Minibinder mutations against a Clostridiaceae sporulation/spore germination protein

Target sequence: MKKVLGSSMGVVLVCSSLMLSSCSLSSDKANEKLNSKVENVKLYKENGQALDLNLYFDASQSEKKAEIGEEERLIKKDELIGELIVNELIKGPGLESKLKPILPKSTKLLSFSINNDIAFINLSGDARVPMTPVKEEAVLKSLVTSLEQLSSVKKIKIQIDNKDTDTLGGNFDISKPFGEDDIIGRRKK

Starting binder, 64 residues: SSEEERRLLREFAGITEEDYDRYLMELLKAYRAYERSGGDPAYRAVFRRALFTLLVMQKALEEQ

Predicted starting complex, target first:
Amino acid sequence: MKKVLGSSMGVVLVCSSLMLSSCSLSSDKANEKLNSKVENVKLYKENGQALDLNLYFDASQSEKKAEIGEEERLIKKDELIGELIVNELIKGPGLESKLKPILPKSTKLLSFSINNDIAFINLSGDARVPMTPVKEEAVLKSLVTSLEQLSSVKKIKIQIDNKDTDTLGGNFDISKPFGEDDIIGRRKK
Amino acid sequence: SSEEERRLLREFAGITEEDYDRYLMELLKAYRAYERSGGDPAYRAVFRRALFTLLVMQKALEEQ
């Protein structure tokens, strides 16, 4: 299995939810920014928890010599992977799958971070839509289960347009961080 | 599948964080190929399999 996986892998780009727009030119511009960011990622083994992102800016001090300087930015590995997971959840199941999407395809991931074992998921307003209790429970379980695969995530916190929200679909209180075991108890009366 | 996951966990017995970091870079390369393809389903399938594999590697590291 390692031989098959190691020999087949191509180049990857991390994509924001804006990459799901119908305009390929807009996607290309976002991809180019993200691609540049990914290509500058340098593995950094201090503590083993972060990747170095090196950005290069103009450091020229005269018109006689072009020089560049490096600026280091640390990216948590699990935050990068969590962004990929959420983007795939927004894109939905595979073409031949009988499973159902959990979020409207117009949903955008605005930001993603992990702090103190809580994954903070900031979605565009399109994600907040009326749902049946069964549908909303499935959506919340899908989000939690998918992100709890990351060792640094025990709970999630959902935000809409960078603000706390009381509910996603109208049936569960999500004002506070929650794990899978919390969901049933959050049912609104 | 759970069968594929169990097989991969056995395959990944004894992996290091360096192995994980190398595979993370390969995953990012597969994602770039998928995005450059304009969302081609075949590239998406390769990327999603790589993502699944990376998550199993993380689980294997935790169980050590």

The site on this sporulation/spore germination protein centres on a helix bearing hydrophobic L80, I81, L84 and I85, flanked by charged K77, D78, E88 and K91. Binder helix 2 also reaches target N35, V38, E39 and L43, while helix 3 reaches target G92 to L95 and Q149 to S151. All structures and outcomes here are computed, with no experimental confirmation. Below, residues belong to the binder unless marked as the target's.

1. Carrying E to H at position 35 and L to K at position 51, the binder is predicted to attach far less firmly. No reliable pose emerges. Losing the E35 salt bridge to target K91 could be responsible, as could placing a charge beside hydrophobic target I81 and I85.

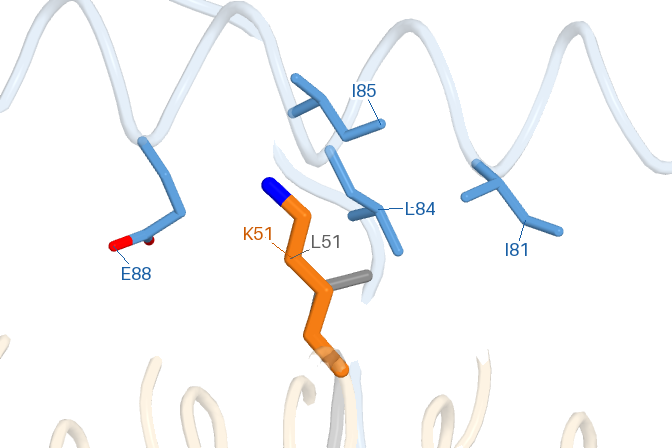
L to K at position 51, overlaid on the earlier pose, with the old side chain gray, the new orange, and target I81, L84, I85 and E88 blue. Here and below, any dashes link polar atoms that lie close in one sampled model; the description keeps to bonds found in a majority of the models.

2. Against the incumbent, E to R at position 62 likely wins on binding by a wide margin, and is kept. Near the end of helix 3, glutamate grazes target S151; arginine grazes target Q149 and S151 in a shifted pose. Such faint contacts do not explain the gain.

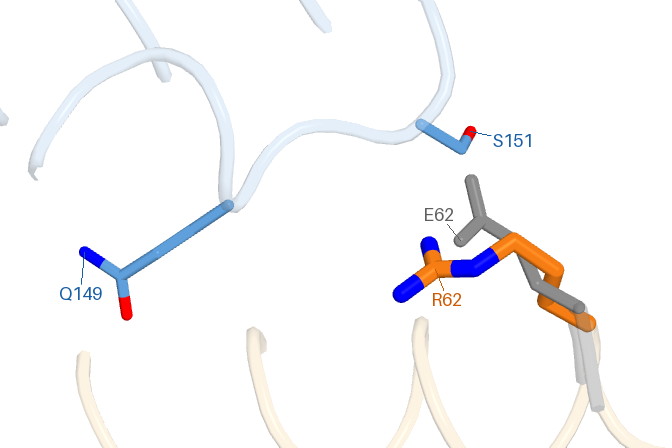
E to R at position 62, beside target Q149 and S151.

3. Introduced together, Y to E at position 31, R to N at position 44 and L to R at position 54 are a large predicted setback for binding. The candidate cannot be placed confidently. Charges probably suit target L84 and I81 poorly compared with Y31 and L54, and asparagine cannot reproduce the R44 salt bridge to target E88.

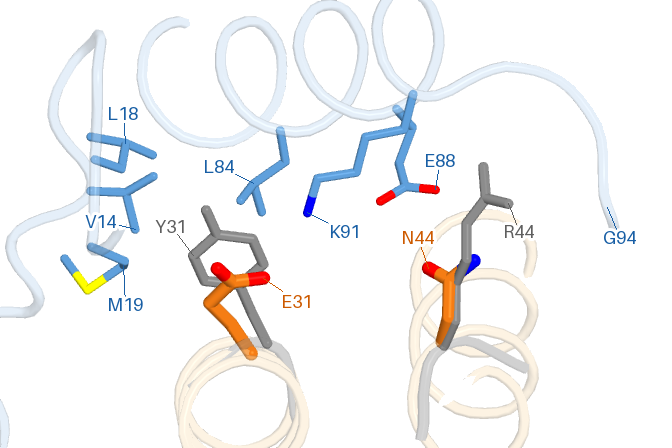
Y to E at position 31 and R to N at position 44, overlaid near target L84 and E88.

4. In our screen, E to F at position 17, Y to H at position 31 and R to A at position 48 are predicted to weaken binding. Position 17 stays peripheral and histidine still meets target L84. Alanine gives up packing and a salt bridge with target E88, a plausible but unisolated cause.

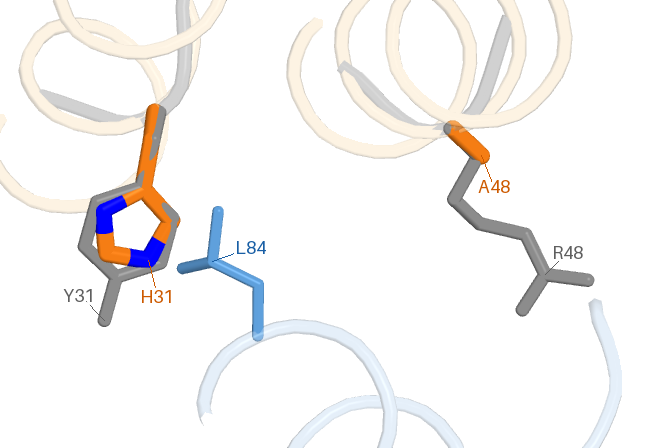
Y to H at position 31 and R to A at position 48, with target L84.

5. Carrying T to I at position 53 and Q to E at position 58, the binder is expected to attach less firmly. Position 53 makes no lasting contact either way. Glutamate keeps a hydrogen bond to target S151 but loses the one to target D78, whose like charge may repel it.

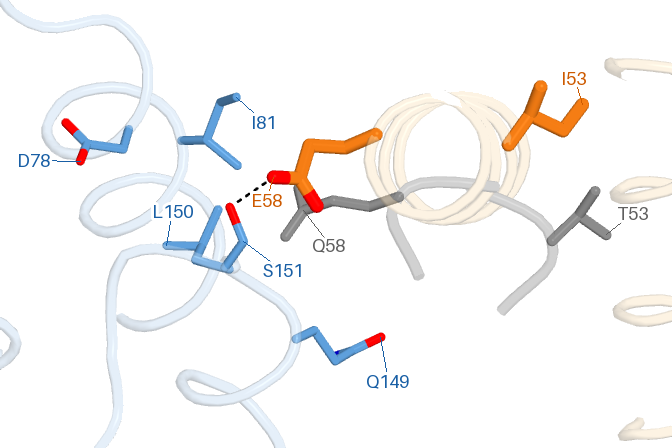
T to I at position 53 and Q to E at position 58, with target D78 and S151.

6. Against the incumbent, E to I at position 35, R to Q at position 44 and Q to E at position 58 likely win on binding. All are kept. Position 35 trades its salt bridge to target K91 for packing on target N35, Q44 hydrogen-bonds to target E88, and E58 again loses target D78. The shifted pose adds hydrogen bonds from R32 and R48 to the target backbone, perhaps outweighing the losses.

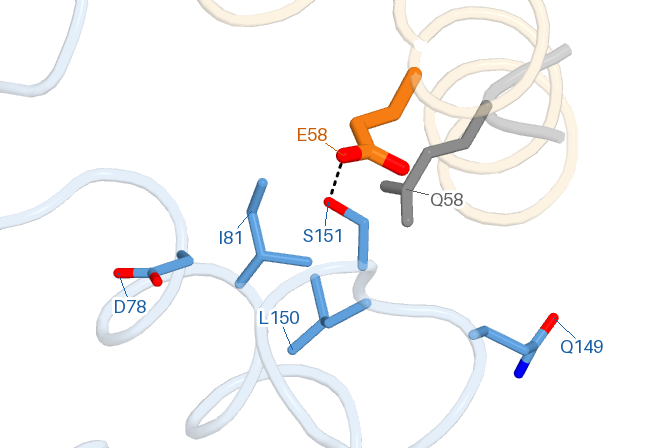
Q to E at position 58, near target D78, L150 and S151.

7. Introduced into this binder, Q to Y at position 44 is a large predicted setback for binding. Tyrosine still hydrogen-bonds to target E88 and adds packing against target E88 and K91. However, the binder moves and L24, L28 and Y31 lose contacts, suggesting that the ring fits at the expense of helix 2.

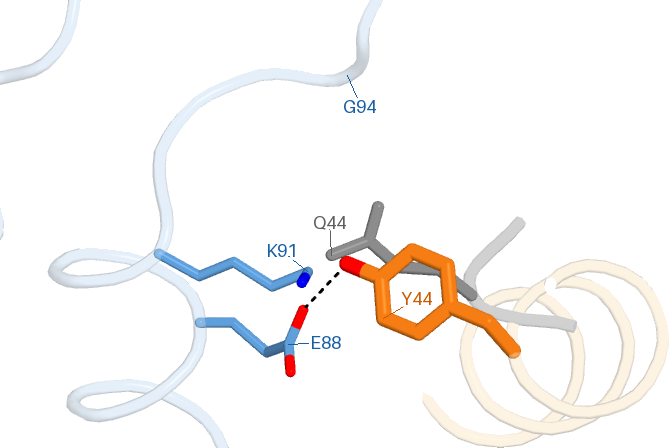
Q to Y at position 44, beside target E88, K91 and G94.

8. In our screen, Y to W at position 20, M to L at position 25 and S to M at position 37 are predicted to weaken binding greatly. Of the original residues, only M25 packs closely, against target L43. Branched leucine may fit there less well, but without a dependable pose the cause stays open.

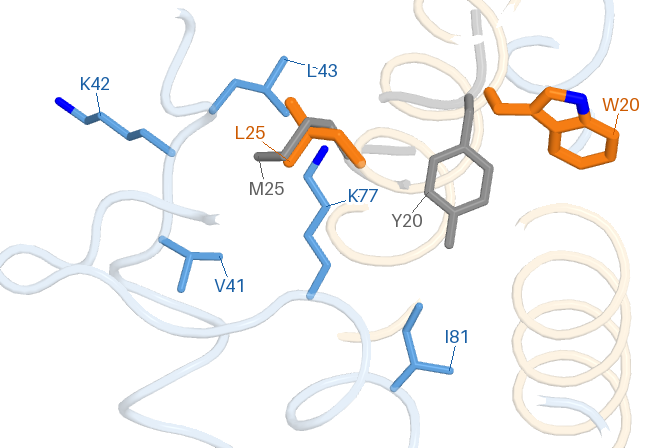
Y to W at position 20 and M to L at position 25, overlaid near target L43 and I81.

9. Carrying Y to W at position 31, V to A at position 46 and R to L at position 62, the binder is predicted to attach far less firmly. Tryptophan keeps the packing but loses tyrosine's hydrogen bond to target N35. Alanine leaves target C15, and leucine only brushes target S151, where arginine packs. Any of these could matter.

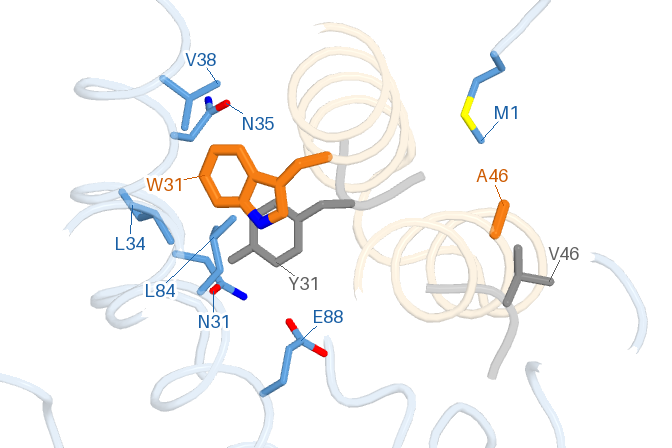
Y to W at position 31 and V to A at position 46, with target N35, V38 and L84.

10. Against the incumbent, Y to D at position 23, R to A at position 36 and L to R at position 54 likely lose heavily on binding. Placement is uncertain. The mutations remove the salt bridge to target E39 and introduce charges where side chains rest on target M9 and I81, probably a poor match for those nonpolar partners.

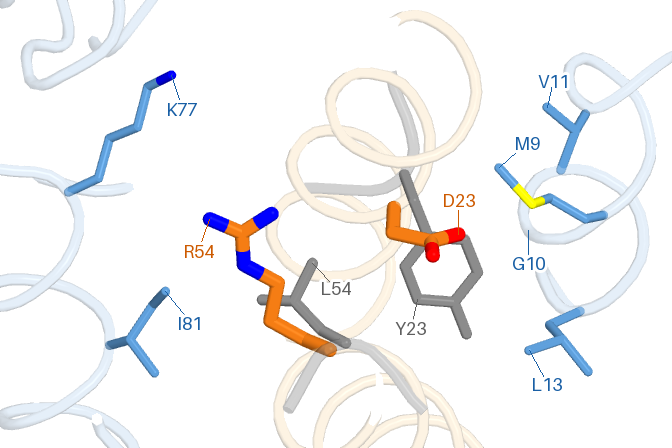
Y to D at position 23 and L to R at position 54, overlaid near target M9 and I81.

11. Introduced into this binder, E to R at position 26 is a roughly neutral change for predicted binding. Neither side chain holds a steady target contact, which may explain why charge reversal is tolerated. The incumbent stays.

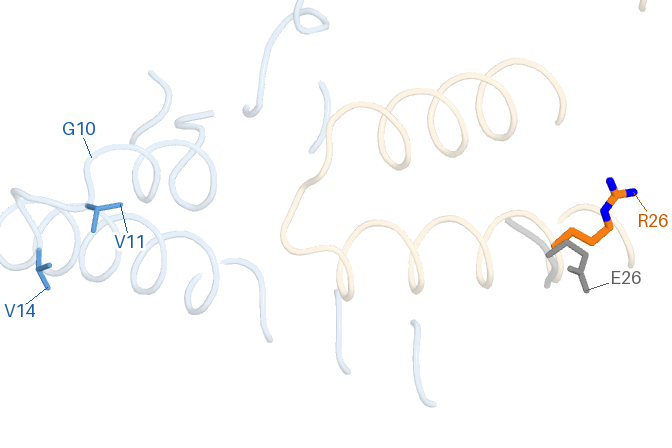
E to R at position 26, with target G10, V11 and V14.

12. In our screen, E to R at position 26 and L to M at position 54 are predicted to weaken binding. Since R26 alone is about neutral, suspicion falls on methionine. It still meets target I81, but the pose shifts and D21, R32 and R36 lose contacts, so leucine's shape may matter.

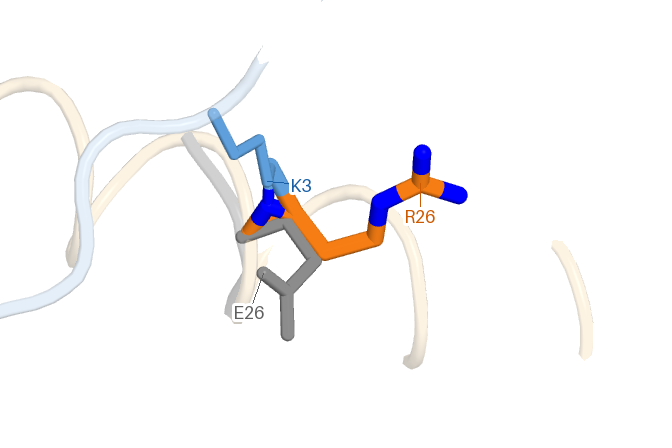
E to R at position 26, with target K3.

13. Carrying L to V at position 28 and R to H at position 62, the binder is expected to attach far less firmly. Histidine keeps contact with target S151 and adds a hydrogen bond. The shorter valine scarcely reaches target V38 and L80, making lost hydrophobic packing the likelier cause.

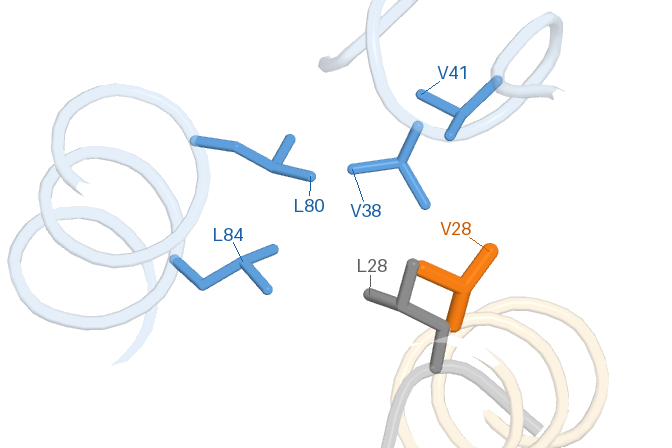
L to V at position 28, near target V38, L80 and L84.

14. Against the incumbent, F to Y at position 12, D to A at position 19 and F to M at position 47 likely lose heavily on binding. No trustworthy pose results. Of these, only F47 steadily contacts the target in the incumbent, so losing its broad ring against target L84 and E88 is a reasonable explanation.

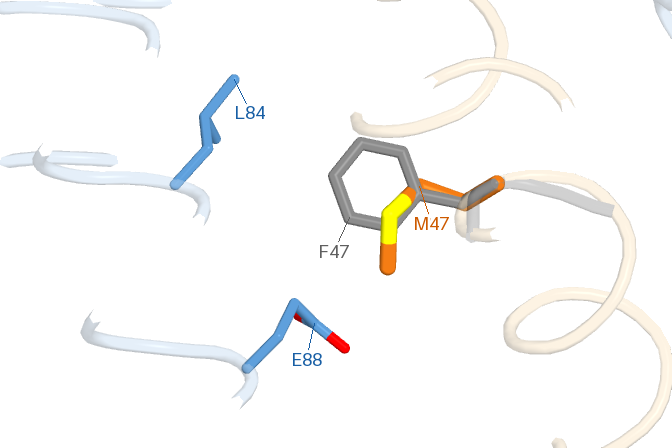
F to M at position 47, overlaid beside target L84 and E88.

15. Introduced into this binder, I to M at position 15 is a predicted setback for binding. The pose shifts, but this loop position has no persistent target partner before or after, so the contacts offer no explanation.

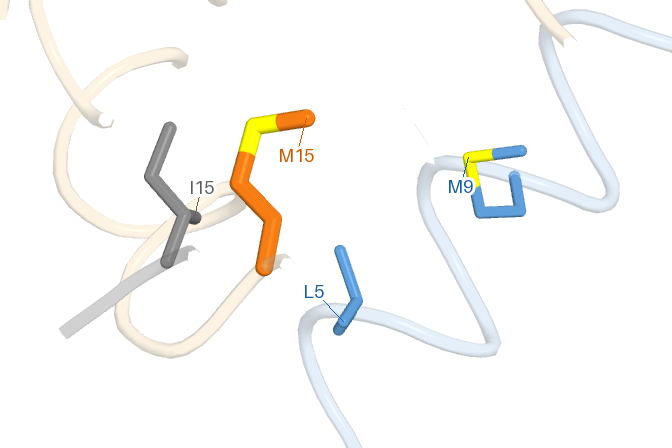
I to M at position 15, with target L5 and M9.

16. In our screen, Y to N at position 23 and M to F at position 25 are predicted to weaken binding sharply. Their respective packing on target M9 and L43 disappears, and D21, L28 and Y31 also lose contacts. Asparagine may be too small, or phenylalanine too rigid, to keep helix 2 seated.

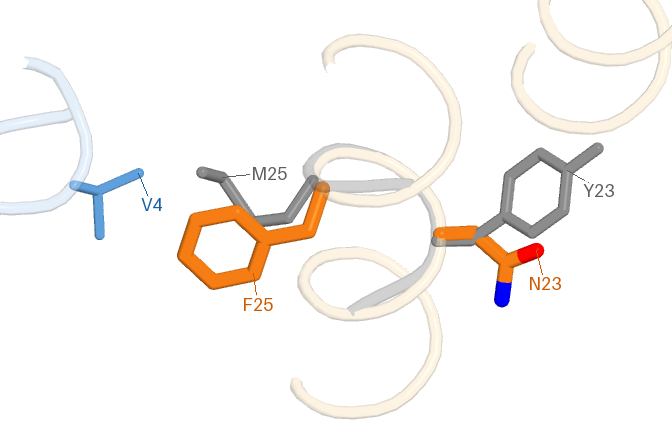
Y to N at position 23 and M to F at position 25, with target V4.

17. Carrying I to M at position 35 and E to Q at position 58, the binder is predicted to attach more firmly, and becomes the incumbent. Methionine retains the packing on target N35. Glutamine, whose amide can donate hydrogen bonds, regains target D78 and the target S151 backbone. This agrees with candidate 5, though neither isolates position 58.

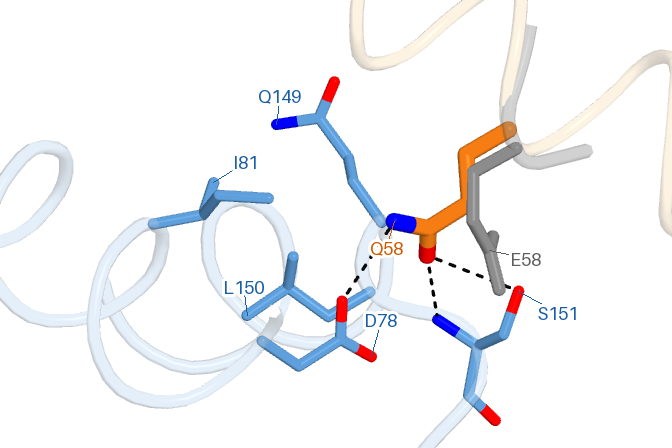
E to Q at position 58, near target D78, L150 and S151.

18. Against the incumbent, D to L at position 19, R to Q at position 36 and R to D at position 48 likely lose by a wide margin on binding. The pose is unresolved. D19 only skims target L5, but the arginines form salt bridges to target E39 and E88. Both positive charges go, and aspartate may repel target E88.

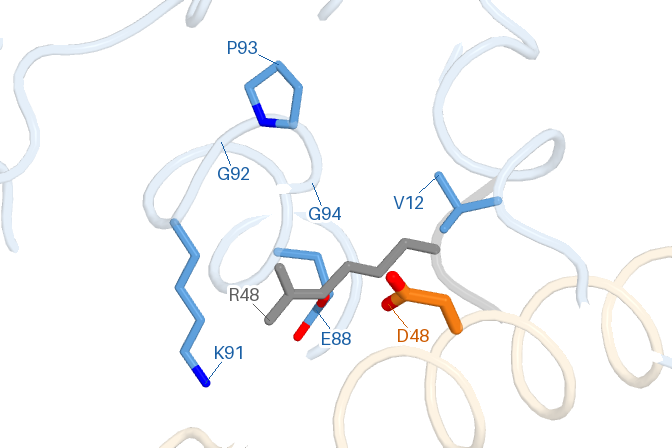
R to D at position 48, with target E88, K91 and G92.

Candidate 17 is the best overall, with a confidently modelled interface and far better predicted binding than the start. Its net mutations are E to M at position 35, R to Q at position 44 and E to R at position 62.

Final sequence: SSEEERRLLREFAGITEEDYDRYLMELLKAYRAYMRSGGDPAYQAVFRRALFTLLVMQKALREQ

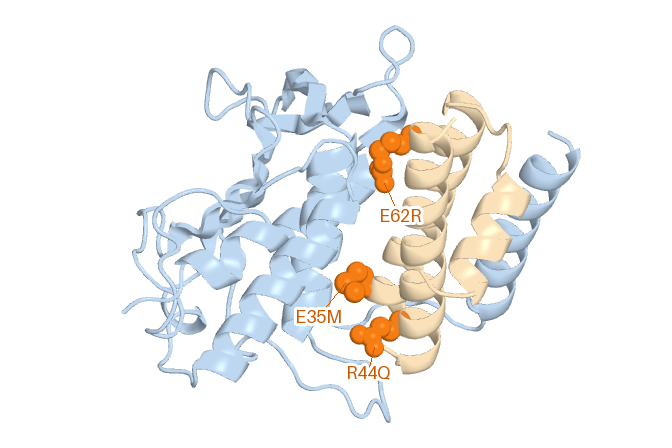
The final complex, with the target pale blue, the binder pale orange and side chains differing from the start as orange spheres.

The predictions favor a closely fitted hydrophobic core: L24 and L54 on target I81, M25 on target L43, L28 on target V38 and L80, aromatic Y31 and F47 on target L84, and L51 and L55 on target I85. Around it, they favor arginines at 36 and 48 facing target E39 and E88, a neutral amide at 58 beside target D78, and arginine at 62 near target S151. Nonpolar residues at 35 and glutamine at 44 accompany gains, though only in combinations.

The predictions argue against tyrosine at 44 and methionine at 15. With less certainty, because the mutations come in groups, they also disfavor charges in the core, reshaping its side chains, and removing the arginines that face the target's acids.